The target is the ATP-dependent Clp protease adapter protein ClpS from Clostridium acetobutylicum: MSLKTSFDENIKQKHKIEKPKMYKVILHNDDYTTMEFVIEILINVFNKVPANAVKITFDVHKNGIGIAGVYPYDIAATKINEVKKLAYKNGYPLKLTMGEV

The starting design is a 78-residue minibinder: IDLNLVIIFIIQLDDDHILIAELNPEKRTLIVSIVDKKSGKILFRKKFDISNMDLDDIIEEIKSLDEDPEVFTIPAEN

Predicted starting complex, target first:
Amino acid sequence: MSLKTSFDENIKQKHKIEKPKMYKVILHNDDYTTMEFVIEILINVFNKVPANAVKITFDVHKNGIGIAGVYPYDIAATKINEVKKLAYKNGYPLKLTMGEV
Amino acid sequence: IDLNLVIIFIIQLDDDHILIAELNPEKRTLIVSIVDKKSGKILFRKKFDISNMDLDDIIEEIKSLDEDPEVFTIPAEN
Repeated sequence: MSLKTSFDENIKQKHKIEKPKMYKVILHNDDYTTMEFVIEILINVFNKVPANAVKITFDVHKNGIGIAGVYPYDIAATKINEVKKLAYKNGYPLKLTMGEV
Repeated sequence: IDLNLVIIFIIQLDDDHILIAELNPEKRTLIVSIVDKKSGKILFRKKFDISNMDLDDIIEEIKSLDEDPEVFTIPAEN
């Protein structure tokens, strides 16, 4: 009885989860967004500890881009939209993209 | 004997820059600075309240930022 249900769910989970495509969320440098704002979104949206958030923010400033995290597509898209709303609310032109890992 | 200690982490970022993390476990604060190696100038510094964070997790994540981080303790200053 429960074995058949578990078998069906295991097949669906294996097909859905075994090889999910992962996406890196990429922060892009600009001349207007403050380092403090980037640090805060890395902590609050991407769950980075403060030291790592500061390091990533410095990478963005120095190299033009930094990786905010790696997620399945829907999660990456949700986090990007969340940050876009916060950036717009604060008047920042912060650009985020995603790329397949 | 002062039981209030600060844990200092020195993290190499690149040839010209280091990150210094100053963790105060009693006050639950973390000060993060980026320093220019040649001039000693502080390019960035910010204090964070870490009261809602696990100290062991913070320590391990800071150490992971460098393959060979320098870590030591000093007495807290008032």

The site on ClpS is mostly helical. Its M35, I39, I43, V54 and F58 form a hydrophobic surface, bordered on one side by the loop residue V49 and the helix start at P50, A51 and N52, and on another by K55 and K62. The binder covers this site with four strands and a helix. All structures and effects on binding described here are computed by a model, and none has been measured. Each design is made from, and compared with, the current lead, meaning the best design so far.

## Design 1: I34H and F44V

The binder's I34, on strand 3, rests against the target's V54 and F58, while its F44, on strand 4, meets the target's M35, I39 and V54. It would seem that I34H and F44V leave predicted affinity far lower. The model no longer places the binder reliably. Adding polarity and removing bulk probably undermine the hydrophobic contact, though the two effects cannot be separated. The starting design remains the current lead.

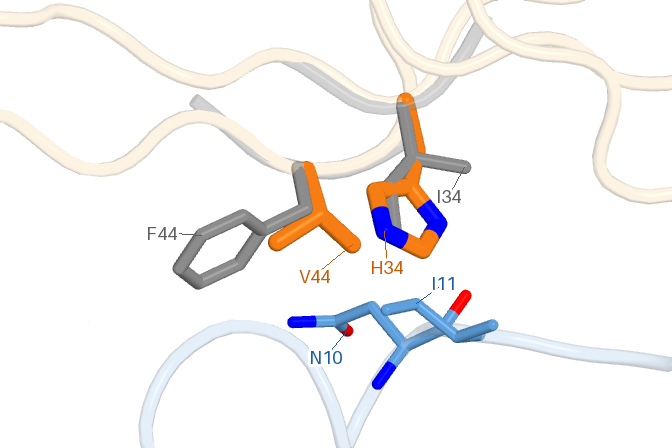
I34H and F44V near the target's N10 and I11, with the old binder laid onto the new pose, old side chains in gray, new ones in orange and target residues in blue. Only one of the repeated predictions is pictured each time, with dashes for its possible hydrogen bonds; a bond that most other predictions lack is treated as absent in the text.

## Design 2: L13D and E61V

L13, on the binder's first strand, touches the target's K55 and F58, and E61, on its helix, touches the target's V49. According to the prediction, the L13D and E61V variant binds far worse than the current lead. No dependable binding mode emerges. Burying a carboxylate beside an aromatic ring could be costly, but the valine may also contribute. Neither replacement is kept.

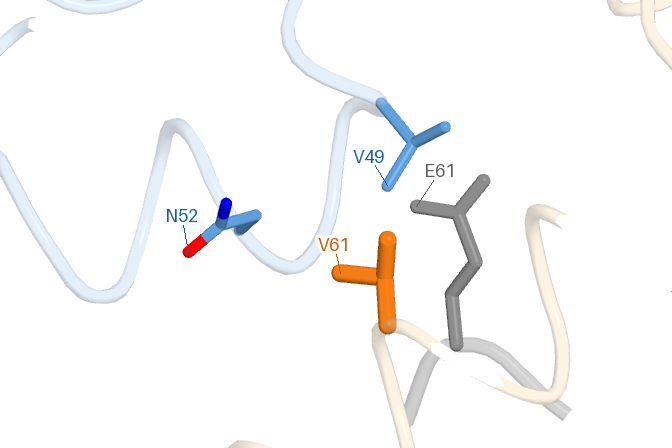
E61V with the target's V49 and N52.

## Design 3: L65W

The binder's helical L65 lies against the target's A51, N52 and K55. Given L65W, the model would expect greatly diminished binding. The binder's position becomes uncertain, suggesting that a rigid indole is hard to accommodate where leucine fits. Leucine stays.

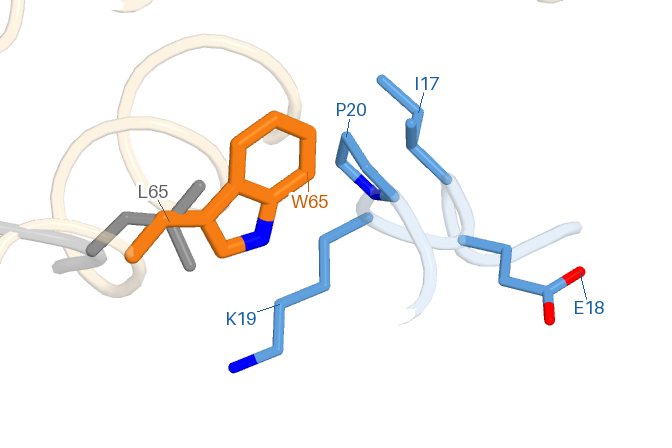
L65W near the target's I17, E18, K19 and P20, with the old binder laid onto the new pose.

## Design 4: E61V and L65W

Two helix replacements are now combined, at E61, beside the target's V49, and at L65, beside the target's A51, N52 and K55. E61V with L65W is predicted to weaken binding severely, and the pair is dropped.

This time a complex can be modelled. V61 touches the target's N52, and W65 keeps the leucine's partners. Elsewhere, the binder's K46 gains a salt bridge to the target's E40, but its L13 and L30 lose the target's K55 and P50, respectively. Such scattered changes suggest that the binder shifts, perhaps to make room for the indole.

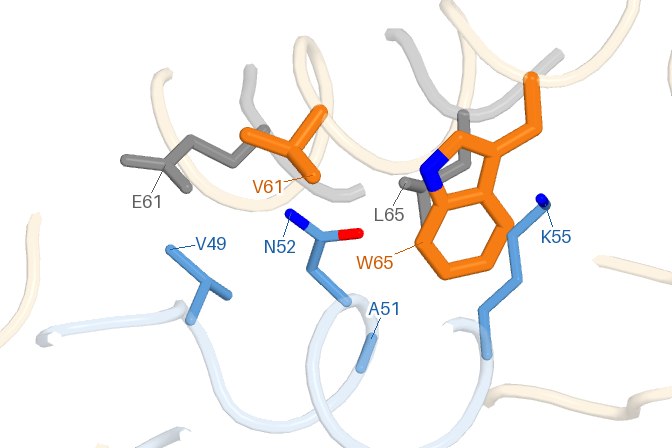
L65W and E61V with the target's V49, A51, N52 and K55.

## Design 5: K46I and L65Y

The binder's K46, on strand 4, only grazes the target's E40, whereas its L65 sits against the target's A51, N52 and K55. The binder is modified through K46I and L65Y, and its predicted affinity falls.

I46 reaches the target's I39, and Y65 hydrogen-bonds to the target's N52. However, the target's A51 loses contact with binder positions 32 and 65, and its P50 with position 30. The new interactions may not repay looser packing at the helix start. Neither replacement is tested alone or retained.

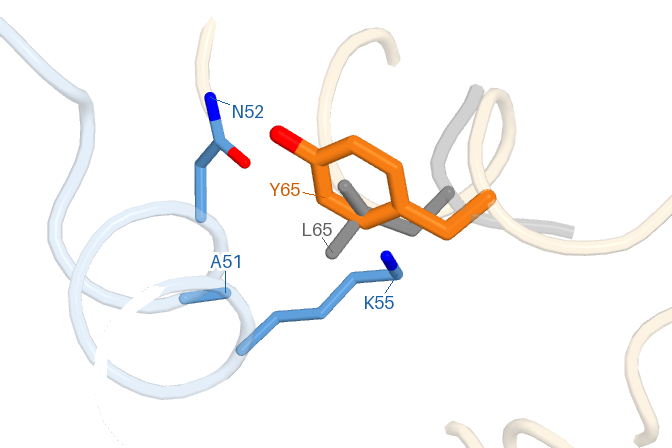
L65Y with the target's A51, N52 and K55.

## Design 6: L13W and I34L

The binder's L13 and I34 share the target's F58, and also touch its K55 and V54, respectively. It would seem that L13W and I34L leave computed affinity much lower. The model cannot settle on an arrangement of the partners. Extra bulk or altered branching may spoil the fit around the target's F58, even though both side chains remain hydrophobic. The current lead stands.

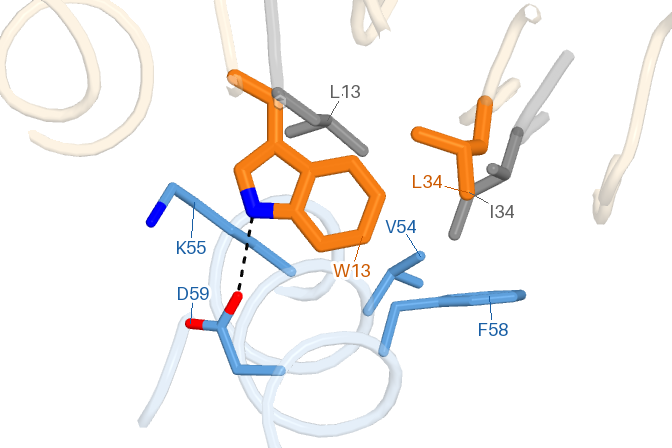
L13W and I34L with the target's V54, K55, F58 and D59.

## Design 7: D68N

D68 lies in a binder loop and has no lasting contact with ClpS. According to the prediction, the D68N variant binds about as well as the current lead. Asparagine likewise stays clear of the target, so this charge seems to matter little. The binder's L30 loses the target's P50 at no evident cost. D68N is not adopted.

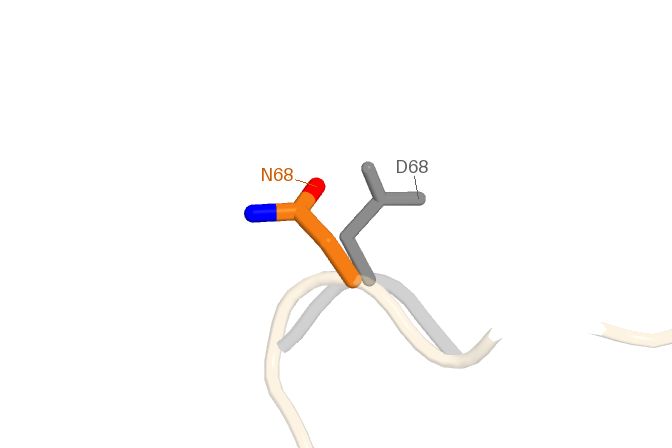
D68N, with no target residue close enough to draw.

## Design 8: F44D

The binder's F44 sits among the target's M35, I39 and V54. Given F44D, the model would expect sharply diminished binding. It finds no trustworthy pose. Aspartate probably both leaves a gap and brings a charge to a surface that cannot make up for its lost hydration. Phenylalanine is retained.

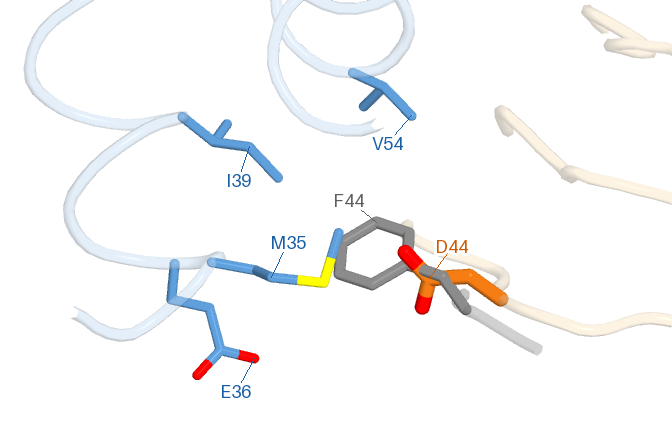
F44D with the target's M35, E36, I39 and V54.

## Design 9: H17Q

H17, on the binder's second strand, leans on the target's F58. In the prediction, H17Q probably weakens binding. Glutamine hydrogen-bonds to the target's K62 instead, and the target's F58 loses the binder's L13 while gaining its F44. Ring against ring may be worth more here than an exposed hydrogen bond, so histidine stays.

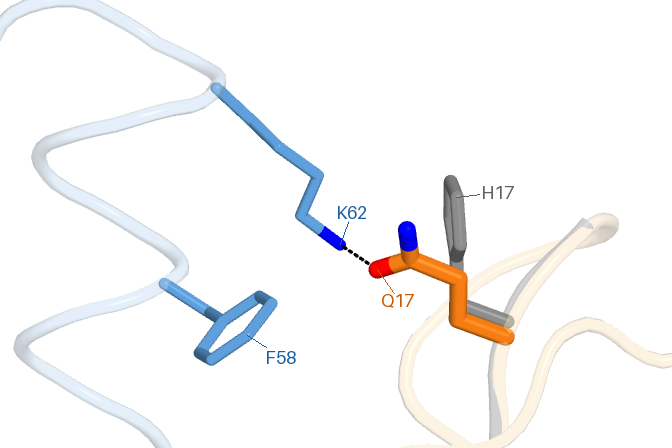
H17Q with the target's F58 and K62.

## Design 10: I50V

I50, in a binder loop, just brushes the target's P50. With the binder modified through I50V, its predicted affinity falls steeply. The complex is no longer modelled with confidence. So faint a contact does not explain so large an effect, and the replacement is set aside.

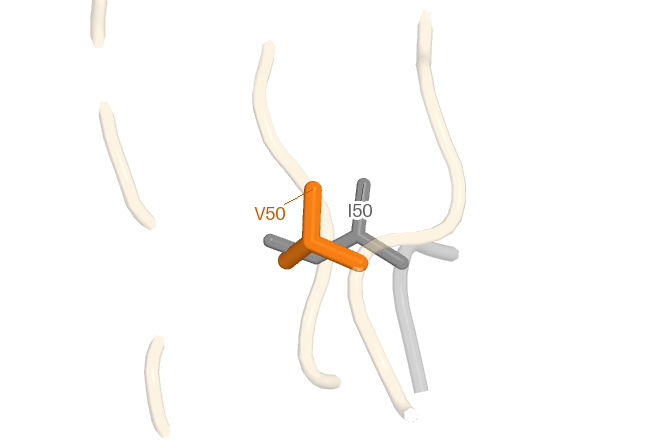
I50V, with the old binder laid onto the new pose and no target residue close enough to draw.

## Design 11: K46Q

The binder's K46 makes only glancing contact with the target's E40. It would seem that K46Q leaves predicted affinity slightly higher. Glutamine lightly touches the target's E36, I39 and E40. A neutral amide may suit this boundary between acidic and hydrophobic surface, although no firm interaction accounts for the gain. This design becomes the current lead.

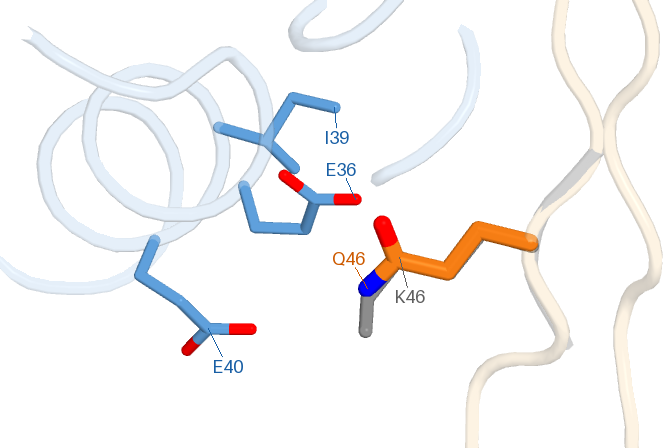
K46Q with the target's E36, I39 and E40.

## Design 12: Q12N and P69M

Neither Q12, on the binder's first strand, nor P69, in a binder loop, touches ClpS consistently. According to the prediction, the Q12N and P69M variant binds better than the current lead, and both replacements are carried forward.

The new residues also stay off the target. Yet the binder's D14 now nestles against its salt-bridge partner, the target's K62, and its E61 meets and hydrogen-bonds to the target's N52. An indirect adjustment of the binder's shape or seating is plausible, but cannot be assigned to either replacement.

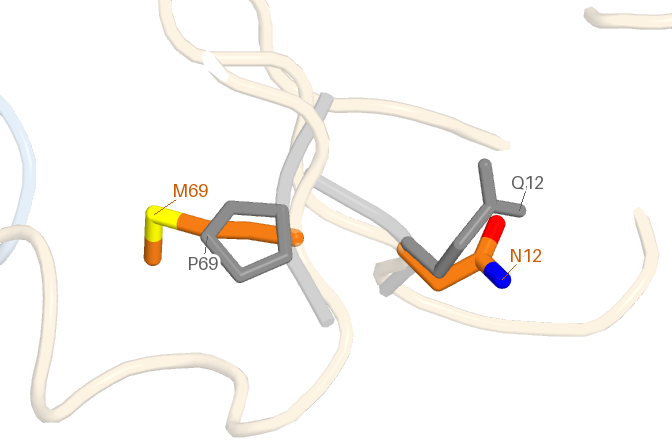
Q12N and P69M, with no target residue close enough to draw.

## Design 13: L13M and I58W

The binder's L13 contacts the target's K55 and F58, and its helical I58 contacts the target's V49. Given L13M and I58W, the model would expect much diminished binding.

Both new residues keep those partners, but the binder's D14 loses its packing against the target's F58 and K62, and its L19 leaves the target's V54. Contacts gained by the binder's H17 and L43 apparently do not compensate. One or both replacements may displace the sheet, and neither is kept.

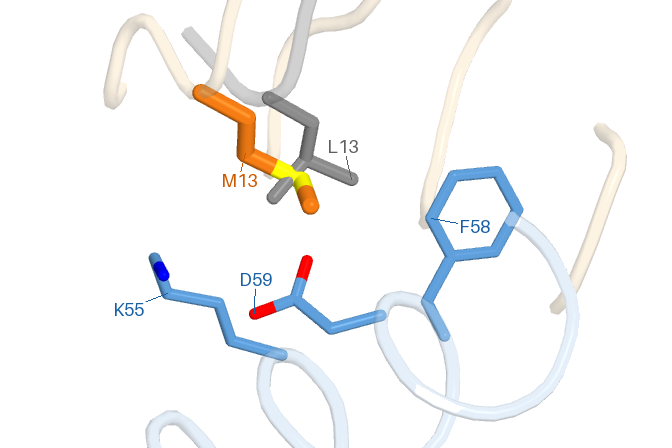
L13M with the target's K55, F58 and D59.

## Design 14: L13F and E61W

In the current lead, E61 lies against the target's V49 and N52, hydrogen-bonding to the backbone of the former as well as to the latter. The binder's L13 still meets the target's K55 and F58. L13F with E61W is predicted to weaken binding greatly. No convincing pose remains. Tryptophan cannot accept hydrogen bonds as glutamate does, and either aromatic group could crowd the interface. The pair is discarded.

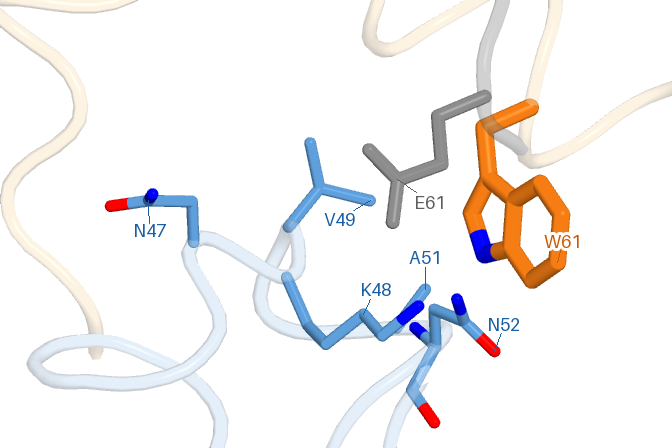
E61W with the target's N47, K48, V49, A51 and N52.

## Design 15: I34M

The binder's I34 spans the target's V54 and F58. The binder is modified through I34M, and its predicted affinity holds roughly steady. Methionine retains only the target's F58. The binder's L13 loses its packing, while its L19 and I50 gain the target's A51 and P50, respectively. A flexible hydrophobic chain seems to permit an even exchange of contacts. The current lead is unchanged.

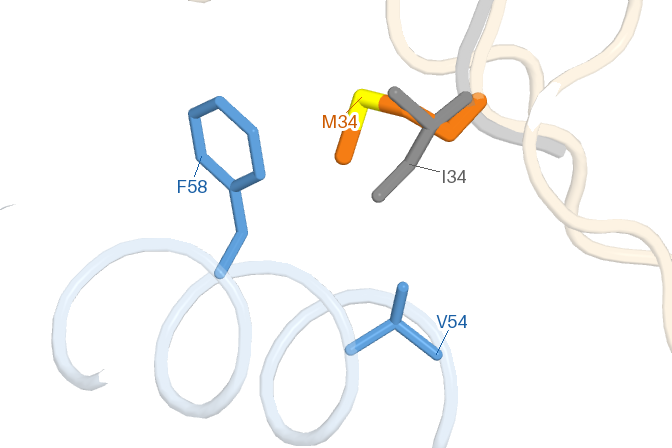
I34M with the target's V54 and F58.

## Design 16: L30F

L30, on the binder's third strand, rests on the target's P50. It would seem that L30F leaves modelled affinity about where it was. The ring also reaches the target's A51, but the binder's I62 and L65 lose that residue, and L65 also leaves the target's K55. Phenylalanine appears merely to take over surface from its neighbours, and is not adopted.

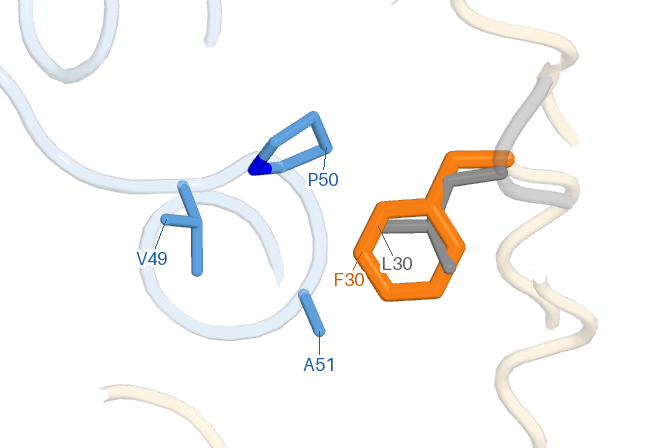
L30F with the target's V49, P50 and A51.

## Design 17: L30E and I59V

The binder's L30 offers the target's P50 only nonpolar contact, and its helical I59 has no regular partner on ClpS. According to the prediction, the L30E and I59V variant binds better than the current lead, which it replaces.

E30 keeps the contact with the target's P50 and adds a hydrogen bond to the backbone of the target's A51. The binder's I50 also settles against that proline, while V59 stays off the target. Backbone NH groups in a helix's first turn lack their usual partners, so a carboxylate is well suited to cap them. This is a likely source of the gain, though a contribution from I59V cannot be excluded.

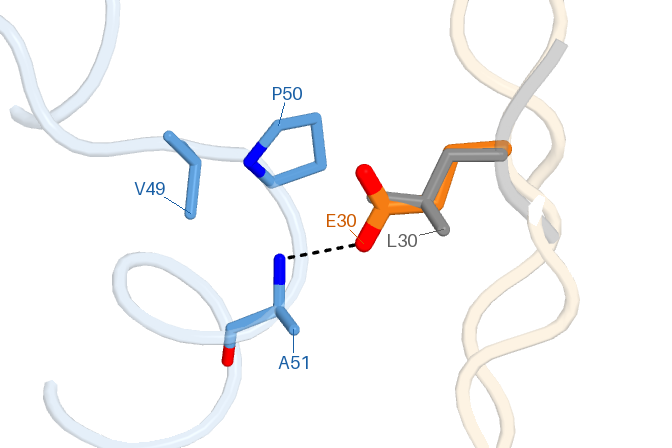
L30E with the target's V49, P50 and A51.

## Design 18: V6I and D56E

V6, on the binder's first strand, and D56, on its helix, make no sustained contact with ClpS. Given V6I and D56E, the model would expect essentially unaltered binding. Neither new residue engages the target, which probably explains the indifference to these conservative replacements. They are not carried forward.

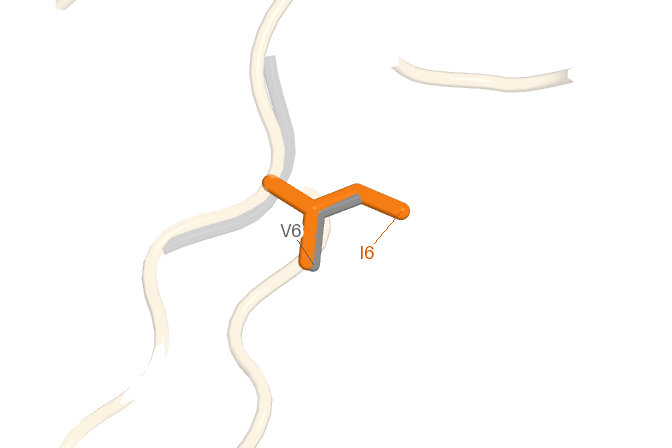
V6I, with no target residue close enough to draw.

## Design 19: I50V and I58V

The binder's I50 now lies against the target's P50, and its I58 against the target's V49. I50V with I58V has no appreciable effect on predicted binding, and the current lead stands. Both valines preserve these contacts, and the binder's M53 also reaches the target's V49. The contrast with design 10 suggests that the cost of I50V depends on the surrounding sequence, perhaps because a better anchored interface tolerates the lost carbon.

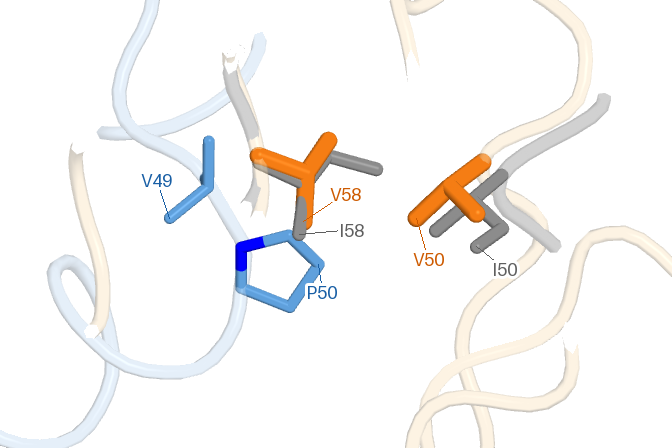
I50V and I58V with the target's V49 and P50.

## The resulting binder

The best overall is design 17, which carries Q12N, L30E, K46Q, I59V and P69M and is predicted to bind far better than the start, with a confidently modelled interface: IDLNLVIIFIINLDDDHILIAELNPEKRTEIVSIVDKKSGKILFRQKFDISNMDLDDIVEEIKSLDEDMEVFTIPAEN

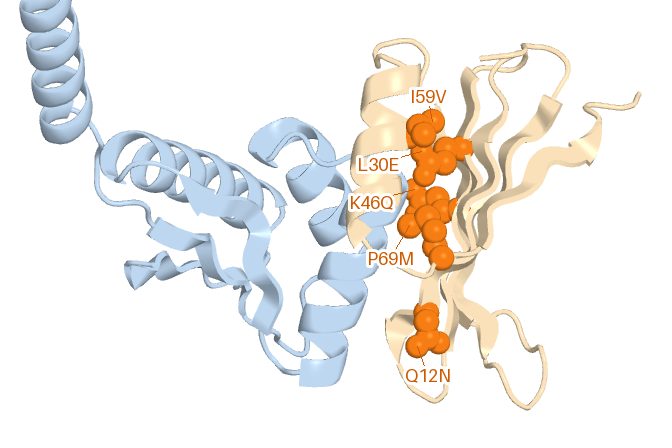
The whole final complex, with the target in pale blue, the binder in pale orange and side chains that differ from the start as orange spheres.

The predictions favor a closely fitted hydrophobic centre. The binder's aromatic F44 and F48 together cover the target's M35, I39, I43 and V54, while its aliphatic L13, L19, V32 and I34 follow the target helix from P50 to F58. Methionine is tolerated at binder position 34, and histidine is probably preferable to glutamine at 17. On the binder's helix, I62 and a leucine-sized side chain at 65 suit the target's small A51.

At the rim, the predictions favor polar groups with specific partners: the binder's D14 for the target's K62, its E30 for the backbone of the target's A51, and its E61 for the target's V49 backbone and N52. Glutamine is slightly preferred to lysine at binder position 46, and N12 with M69 appears to help indirectly.

They disfavor aspartate at binder position 44 and large aromatic groups at 65. Every design replacing the binder's L13 or E61 also fares far worse, although always with a second replacement present. In the model, this site rewards preserved hydrophobic packing and well-placed hydrogen bonds at its edge more than added bulk.